Biochemist: The target is a CARDB domain-containing protein from unclassified Diapherotrites.

Target sequence: MPGLNIKTNLFPYRLKLRNREPIRLDFTIANNGVKPKLVSFSLELPPQLGLDKAGMNRVIRKKLPNKMAPGETVKFSYDIFPSKVVETGEYTALLNVSEHFGNYDYELENKNEQVTIRVED

Starting nanobody sequence: QVQLQESGGGLVQAGGSLRLSCAASGRTSSIYSMGWFRKAPGKEREFVAAINWSSGRTYYADSVKGRFAFSRDNAKNTVYLQMNSLKPEDTAVYYCVAFGDPGGTVFSSQTADYWGQGTQVTVSS

Structure prediction before any mutation:
């Protein structure tokens, strides 16, 4: 996906079951290309993690309301919560960023980013 | 679907205090983060403070830490920004914002889903 760059960061890098506090996923999408781009993304957490304490929400699907101008960067931040059933181990969140042509019905290209979330005691 | 109404701005001398309020109405069950941004003449919009609804965590810009306090009244769908030890550099239009994604925190003005009309804060020396 030329000209679209994605960066992800976790804060902290490890989810501790001892305190069960959520961790924060930050990601940025940058249009380093020369043309405006119509962009959407989806964020999907595995069943053992959630976007709230109850685990009611695990998926975000978002269409950016305006085309991303050349040089524009947008940042999104989400807290990630352990479910009641999560055990120690590594879990994968999936971030898919898509570029569209004309409108959101027509995808030109997408990029999948895997975010490894380490759950520890 | 969500309307945000700020109040509490005004003129204050340096070292003084103000409390800003933001009342949310409409589909308030879709709000997962609220925050404050400010715009001074000749500057870009600047993050001031935000709260993550799901975790209850509050966040502050370094320039206001220790001076500003964010709070909420869930019964009234209202948030507050207590601004103490005000400096002339705090002079700006202050905007209430909201973000509608579960688990989210509104750190970026470009990603806020809803905006209030703003309230002027002026700090004289």
């Amino acid at each position: 996906m030329p000209g679209l760059n994605i960066k992800t960061n976790l804060f902290p890098y490890r989810l501790k079951l001892r305190n069960r506090e959520p961790i924060r996923l930050d990601f940025t999408i940058a249009n380093n290309g020369v043309k405006p781009k119509l962009v959407s993304f989806s964020l999907e957490l595995p069943p053992q993690l959630g976007l709230d304490k109850a685990g009611m929400n695990r998926v975000i699907r978002k269409k950016l309301p305006n085309k991303m101008a050349p040089g524009e960067t947008v940042k999104f931040s989400y807290d990630i919560f352990p479910s009641k059933v999560v055990e120690t181990g590594e879990y994968t969140a999936l971030l898919n960023v898509s570029e569209h042509f004309g409108n959101y019905d027509y995808e030109l290209e997408n990029k999948n980013e895997q975010v490894t979330i380490r759950v520890e005691d | 679907q969500v309307q945000l109404q700020e109040s509490g701005g005004g003129l204050v001398q340096a070292g003084g205090s103000l409390r800003l309020s933001c009342a949310a109405s409409g589909r308030t069950s879709s709000i997962y983060s609220m925050g404050w941004f400010r715009k001074a003449p000749g500057k870009e919009r600047e993050f001031v403070a935000a709260i993550n609804w799901s975790s209850g965590r509050t966040y502050y810009a370094d320039s206001v830490k220790g001076r500003f306090a964010f709070s909420r009244d869930n019964a009234k769908n209202t948030v507050y920004l207590q601004m103490n030890s005000l400096k002339p550099e705090d002079t700006a239009v202050y905007y209430c914002v909201a973000f509608g994604d579960p688990g989210g925190t509104v750190f970026s003005s470009q990603t806020a889903d809803y905006w209030g009309q703003g309230t002027q804060v002026t700090v004289s020396s």

Structural biologist: All structures and binding effects here are predictions from modelled interfaces, not measurements.

Biochemist: Numbering sequentially along each chain, the first trial changes the binder's glycine 104 to alanine and valine 106 to serine, both in CDR3. Is that an upgrade or a downgrade?

Structural biologist: A predicted upgrade, and it becomes the working design. Gly104 only grazes the target, whereas Ala104 rests against target Tyr78. Val106 has no steady partner, whereas Ser106 hydrogen-bonds to the backbone of target Ser77. The binder also shifts: its Tyr32 gains a hydrogen bond to target Asn57, while CDR2 loses contacts with target Asp79 and Phe81. Neither change can be credited alone.

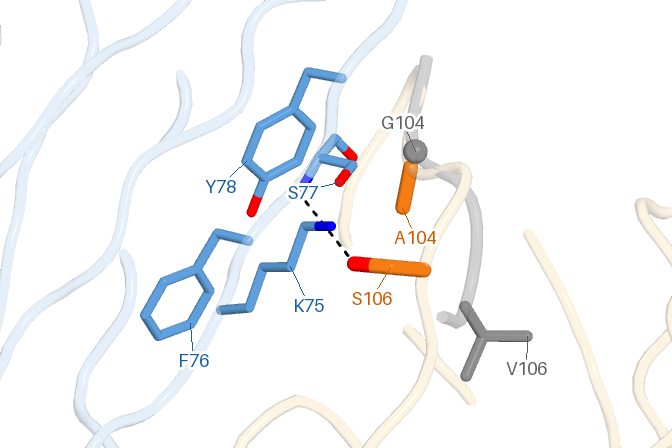
Glycine 104 to alanine and valine 106 to serine, with old side chains gray, new ones orange, and target Lys75 to Tyr78 blue. These views use one predicted model apiece and draw its polar contacts as dashes; the text goes by what most predictions agree on, which may be fewer bonds.

Biochemist: Would proline 102 to arginine, in CDR3, make a stronger or a weaker candidate?

Structural biologist: Much weaker, by prediction. Pro102 nestles against target Leu51, Asn57 and Ile60, while the arginine variant cannot be placed reliably. A long, charged side chain probably suits this largely nonpolar patch poorly.

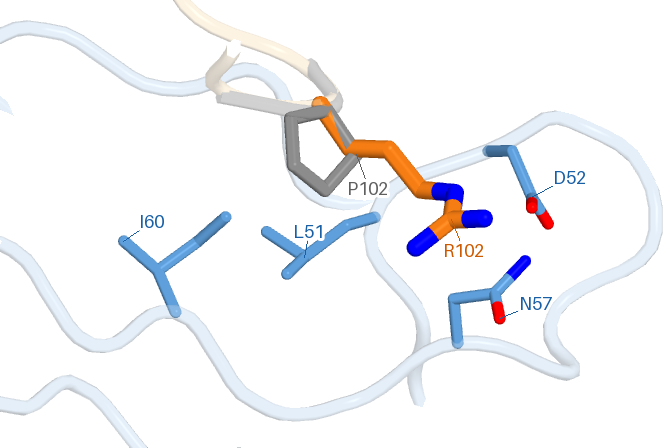
Proline 102 to arginine, beside target Leu51, Asp52, Asn57 and Ile60.

Biochemist: Where does glycine 103 to alanine, with aspartate 113 to glutamate, stand against the working design?

Structural biologist: Far behind in predicted binding. In the working design's CDR3, Gly103 makes a backbone-to-backbone hydrogen bond with target Asp79, and Asp113 forms a salt bridge with target Lys62. The variant has no dependable binding arrangement, and either change could be responsible.

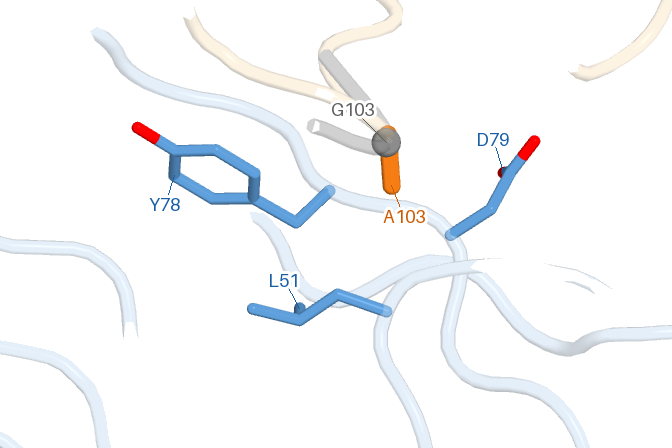
Glycine 103 to alanine, near target Leu51, Tyr78 and Asp79.

Biochemist: How would you classify aspartate 101 to glutamine, in the same loop: enhancing, neutral or detrimental?

Structural biologist: Neutral for computed affinity, so aspartate stays. Both side chains lie against target Ile60, Lys62 and Tyr78 and hydrogen-bond to that tyrosine. Glutamine gives up the salt bridge to Lys62, but the backbone of binder Ala112 gains a hydrogen bond to that lysine, which may compensate.

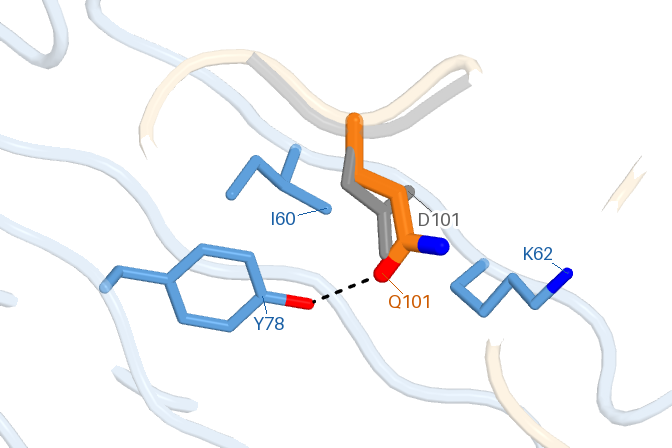
Aspartate 101 to glutamine, with target Ile60, Lys62 and Tyr78.

Biochemist: Should serine 106 to proline count as an upgrade or a downgrade?

Structural biologist: A large predicted downgrade. Ser106 hydrogen-bonds to the backbone of target Ser77, and with proline no convincing complex emerges. Proline lacks both the hydroxyl and a backbone NH, and its ring may distort the loop where it runs along the target's strand.

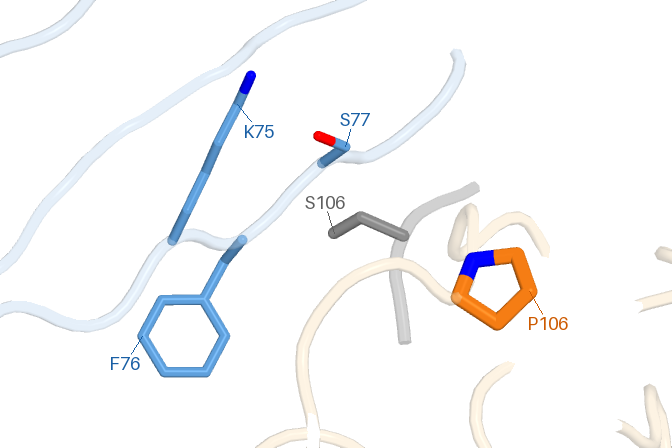
Serine 106 to proline, alongside target Lys75, Phe76 and Ser77.

Biochemist: Is the candidate stronger or weaker with proline 102 to tyrosine?

Structural biologist: Much weaker, the predictions suggest. Tyrosine still touches target Leu51 and Asn57 and adds a hydrogen bond to Asp52, but it loses Ile60, and binder Tyr32 loses its hydrogen bond to Asn57. The new bond apparently cannot replace proline's compact fit and rigidity.

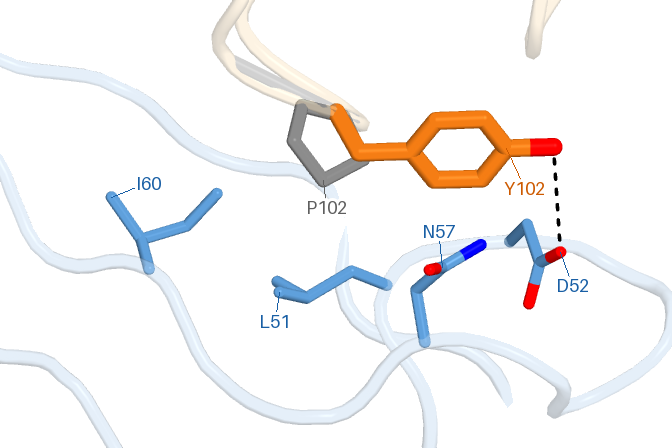
Proline 102 to tyrosine, among target Leu51, Asp52, Asn57 and Ile60.

Biochemist: Where does glycine 103 to glutamine place the binder?

Structural biologist: Far behind the working design, as modelled. Glycine's backbone pairs with that of target Asp79, whereas this variant finds no reliable placement. There may be no room for a side chain, or the loop may need backbone angles that favor glycine.

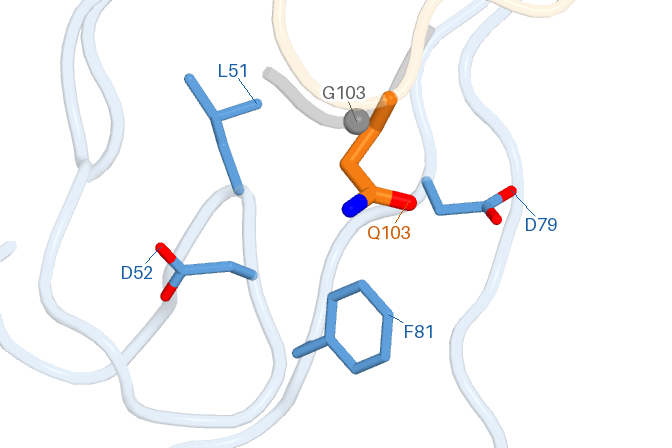
Glycine 103 to glutamine, near target Leu51, Asp52, Asp79 and Phe81.

Biochemist: Is proline 102 to valine enhancing, neutral or detrimental?

Structural biologist: Detrimental to predicted affinity. Valine keeps target Leu51 and Asn57 but trades Ile60 for Asp52, and the bond from binder Tyr32 to Asn57 disappears again. Binder Ser106 gains contacts along target Lys75 to Ser77 without making up the difference. Being small and nonpolar seems insufficient, so proline's ring probably matters.

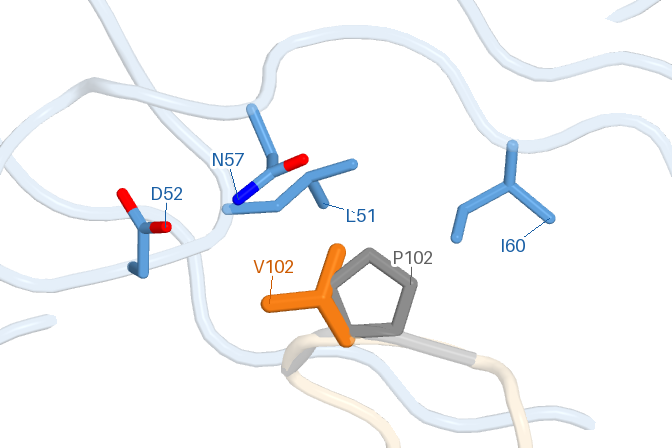
Proline 102 to valine, with target Leu51, Asp52, Asn57 and Ile60.

Biochemist: Would glycine 103 to leucine be a step up or down?

Structural biologist: A long step down in the predictions. No trustworthy complex remains in which to look for glycine's backbone bond to target Asp79. A nonpolar replacement fares as poorly as a polar one, which points to space or backbone shape as the constraint.

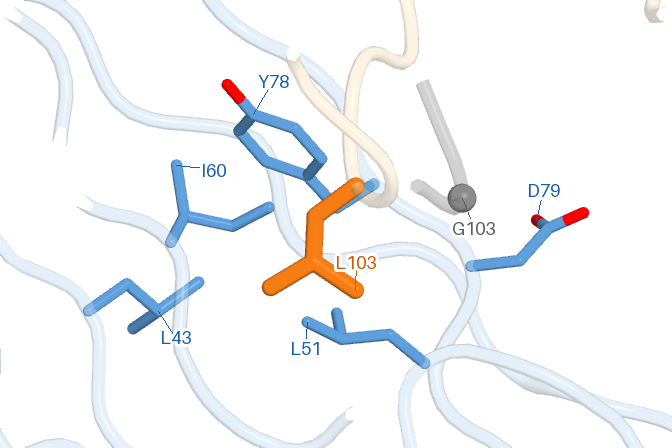
Glycine 103 to leucine, laid onto the earlier design's pose, with target Leu43, Leu51, Ile60, Tyr78 and Asp79.

Biochemist: In CDR2, does tryptophan 53 to valine give a stronger or a weaker candidate?

Structural biologist: Stronger, by prediction, and Val53 joins the working design. Neither residue touches the target consistently, so the contacts do not explain the gain.

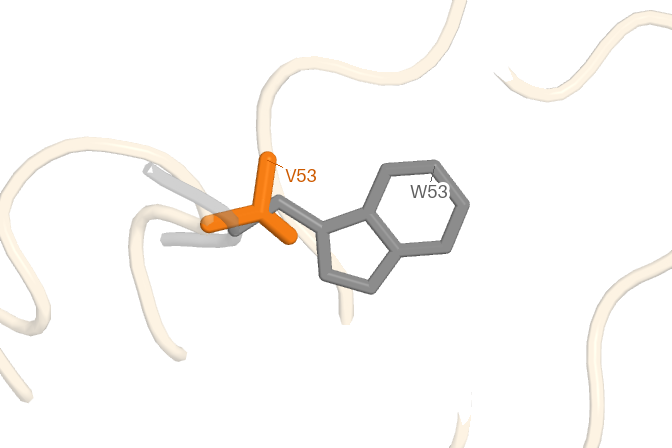
Tryptophan 53 to valine, with no target residue close enough to be drawn.

Biochemist: With Val53 in place, where does aspartate 101 to glutamine stand?

Structural biologist: Level with the working design in computed binding, so it is not adopted. Glutamine again keeps the packing and the hydrogen bond to target Tyr78 while losing the salt bridge to Lys62. New hydrogen bonds, from binder Ala112 to target Lys62 and binder Thr105 to target Ser77, may offset that loss.

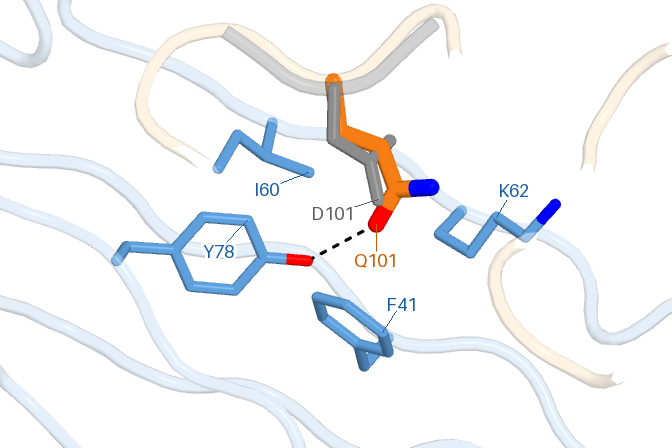
Aspartate 101 to glutamine, beside target Phe41, Ile60, Lys62 and Tyr78.

Biochemist: How would you classify glutamine 110 to arginine, in CDR3?

Structural biologist: Detrimental, as predicted affinity goes. Gln110 lies against target Leu64, Asn66 and Val74 and hydrogen-bonds to Glu72 and the Asn66 backbone. Arginine forms a salt bridge with Glu72 and also reaches the backbone of target Lys67, but stops packing against Leu64 and Asn66. The charge pair may not repay the looser fit.

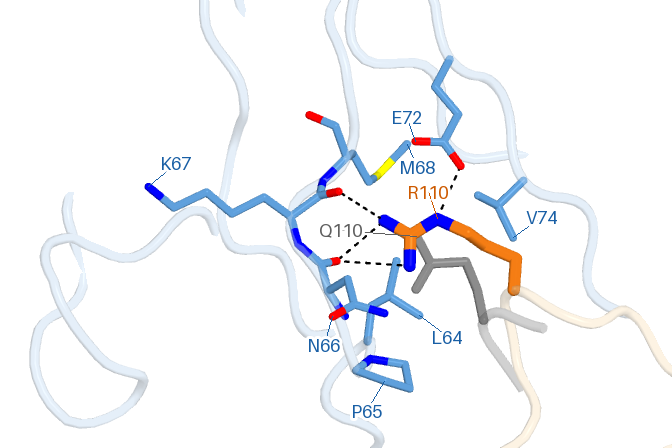
Glutamine 110 to arginine, near target Leu64, Asn66, Lys67, Glu72 and Val74.

Biochemist: Next door, is threonine 111 to tyrosine an upgrade or a downgrade?

Structural biologist: A severe predicted downgrade. Thr111 sits against target Phe76, and the tyrosine variant does not settle into a credible complex. The ring is probably too bulky for that space.

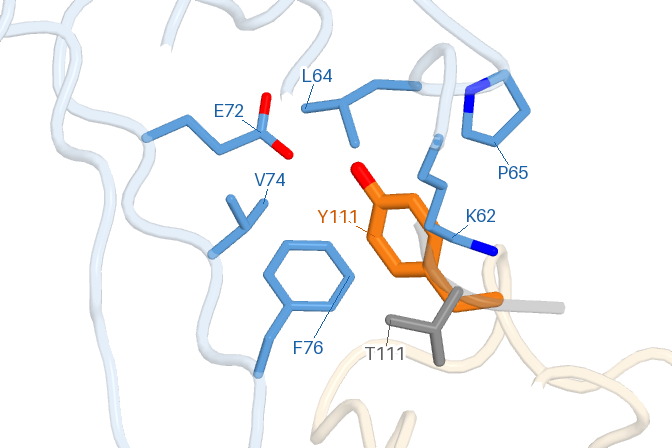
Threonine 111 to tyrosine, with target Lys62, Leu64, Val74 and Phe76.

Biochemist: Would serine 106 to tyrosine strengthen or weaken the candidate?

Structural biologist: It is expected to strengthen it, and Tyr106 is carried forward. Serine's hydrogen bonds to target Ser77 give way to packing against Lys75 and Ser77, where a flat ring plausibly covers more of the strand. Binder Thr105 gains a hydrogen bond to the Ser77 backbone, and binder Thr111 now leans on target Lys62. Binder Gln110 leaves target Leu64 and Asn66 for the Thr73 backbone.

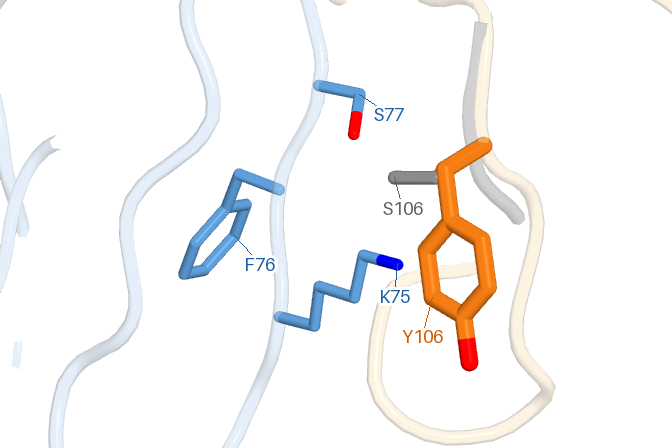
Serine 106 to tyrosine, alongside target Lys75, Phe76 and Ser77.

Biochemist: Where does threonine 111 to phenylalanine stand against that working design?

Structural biologist: Far behind, according to the predictions. Thr111 now fits against target Lys62 and Phe76, with its backbone hydrogen-bonded to the lysine. Phenylalanine leaves the binder's placement uncertain, as tyrosine does, which suggests the trouble lies in aromatic bulk and not in tyrosine's hydroxyl.

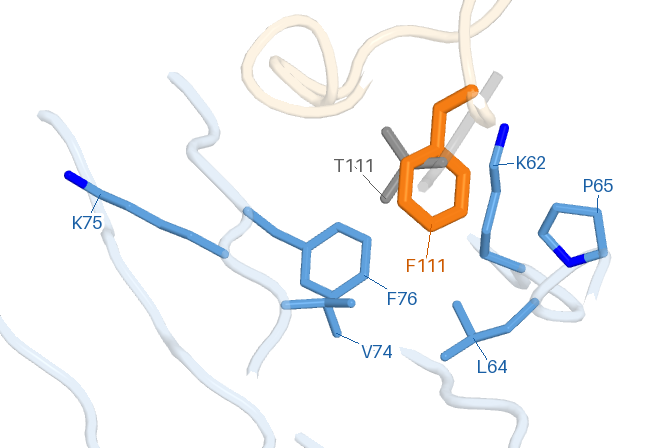
Threonine 111 to phenylalanine, near target Lys62, Leu64, Val74 and Phe76.

Biochemist: Taken together, are glycine 103 to arginine and glutamine 110 to valine enhancing, neutral or detrimental?

Structural biologist: Strongly detrimental to modelled binding, with no reliable complex to inspect. Arginine may disrupt glycine's backbone pairing with target Asp79, and valine's side chain cannot make glutamine's hydrogen bonds to target Glu72 and Thr73. Earlier trials cast suspicion on position 103, but this one cannot separate the changes.

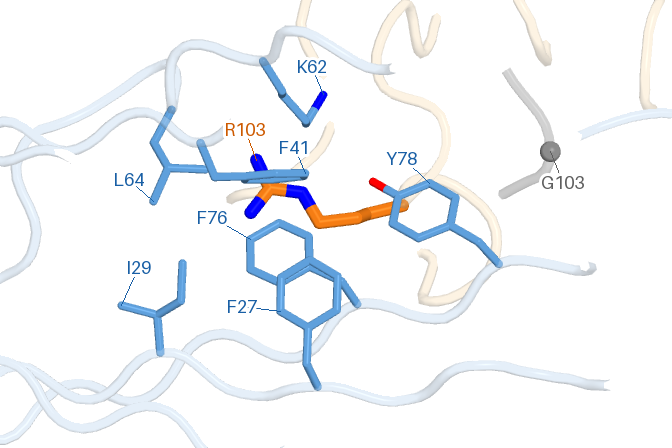
Glycine 103 to arginine, laid onto the earlier design's pose, with target residues including Phe41, Lys62, Phe76 and Tyr78.

Biochemist: In CDR1, should tyrosine 32 to tryptophan be considered an upgrade or a downgrade?

Structural biologist: A predicted downgrade. Tyr32 both touches and hydrogen-bonds to target Asn57, while tryptophan keeps only the packing. Binder Thr105 also loses a hydrogen bond to the backbone of target Ser77. Tyrosine's hydroxyl seems better placed to meet the asparagine's amide.

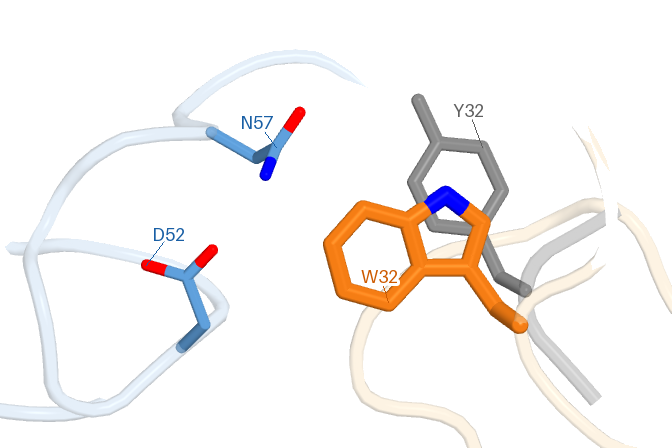
Tyrosine 32 to tryptophan, beside target Asp52 and Asn57.

Biochemist: Which design is best overall?

Structural biologist: The one combining tryptophan 53 to valine, glycine 104 to alanine and valine 106 to tyrosine, reached by way of serine. It is predicted to bind far better than the starting nanobody, and its interface is modelled with confidence.

Final sequence: QVQLQESGGGLVQAGGSLRLSCAASGRTSSIYSMGWFRKAPGKEREFVAAINVSSGRTYYADSVKGRFAFSRDNAKNTVYLQMNSLKPEDTAVYYCVAFGDPGATYFSSQTADYWGQGTQVTVSS

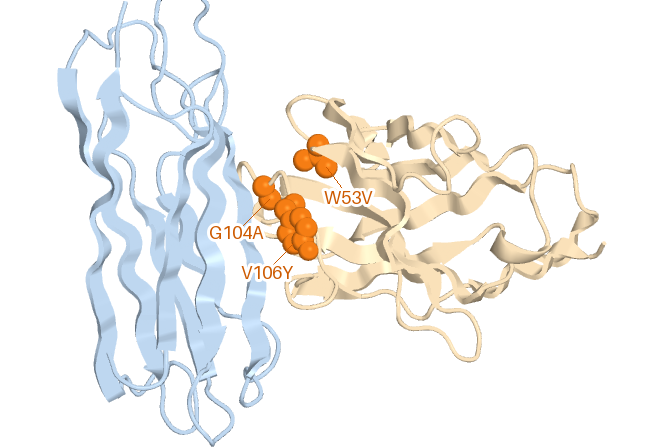
The whole final complex, with the target pale blue, the binder pale orange and side chains that differ from the start as orange spheres.

Biochemist: What does this target want from a binder?

Structural biologist: The predictions favor a CDR3 that pairs with a target strand, through backbone bonds from binder Gly103 to target Asp79 and binder Thr105 to target Ser77. Around that pairing, they favor proline at 102 against target Leu51 and Ile60, an aromatic tyrosine at 106 over target Lys75 and Ser77, and a compact threonine at 111 against target Lys62 and Phe76. Binder Ala104 touches target Tyr78, though its own contribution is never isolated, and the benefit of binder Val53 remains unexplained.

The favored polar contacts run from binder Tyr32 to target Asn57 and from binder Gln110 to target Glu72 and Thr73. Salt bridges join binder Arg57 to target Asp79, and binder Asp101 and Asp113 to target Lys62, although glutamine serves about as well at 101.

The predictions argue against replacing the binder's Pro102 or Gly103, putting proline at 106 or placing an aromatic ring at 111, and less strongly against arginine at 110 or tryptophan at 32. They favor preserving the loop's close fit over adding a hydrogen bond or salt bridge at its expense.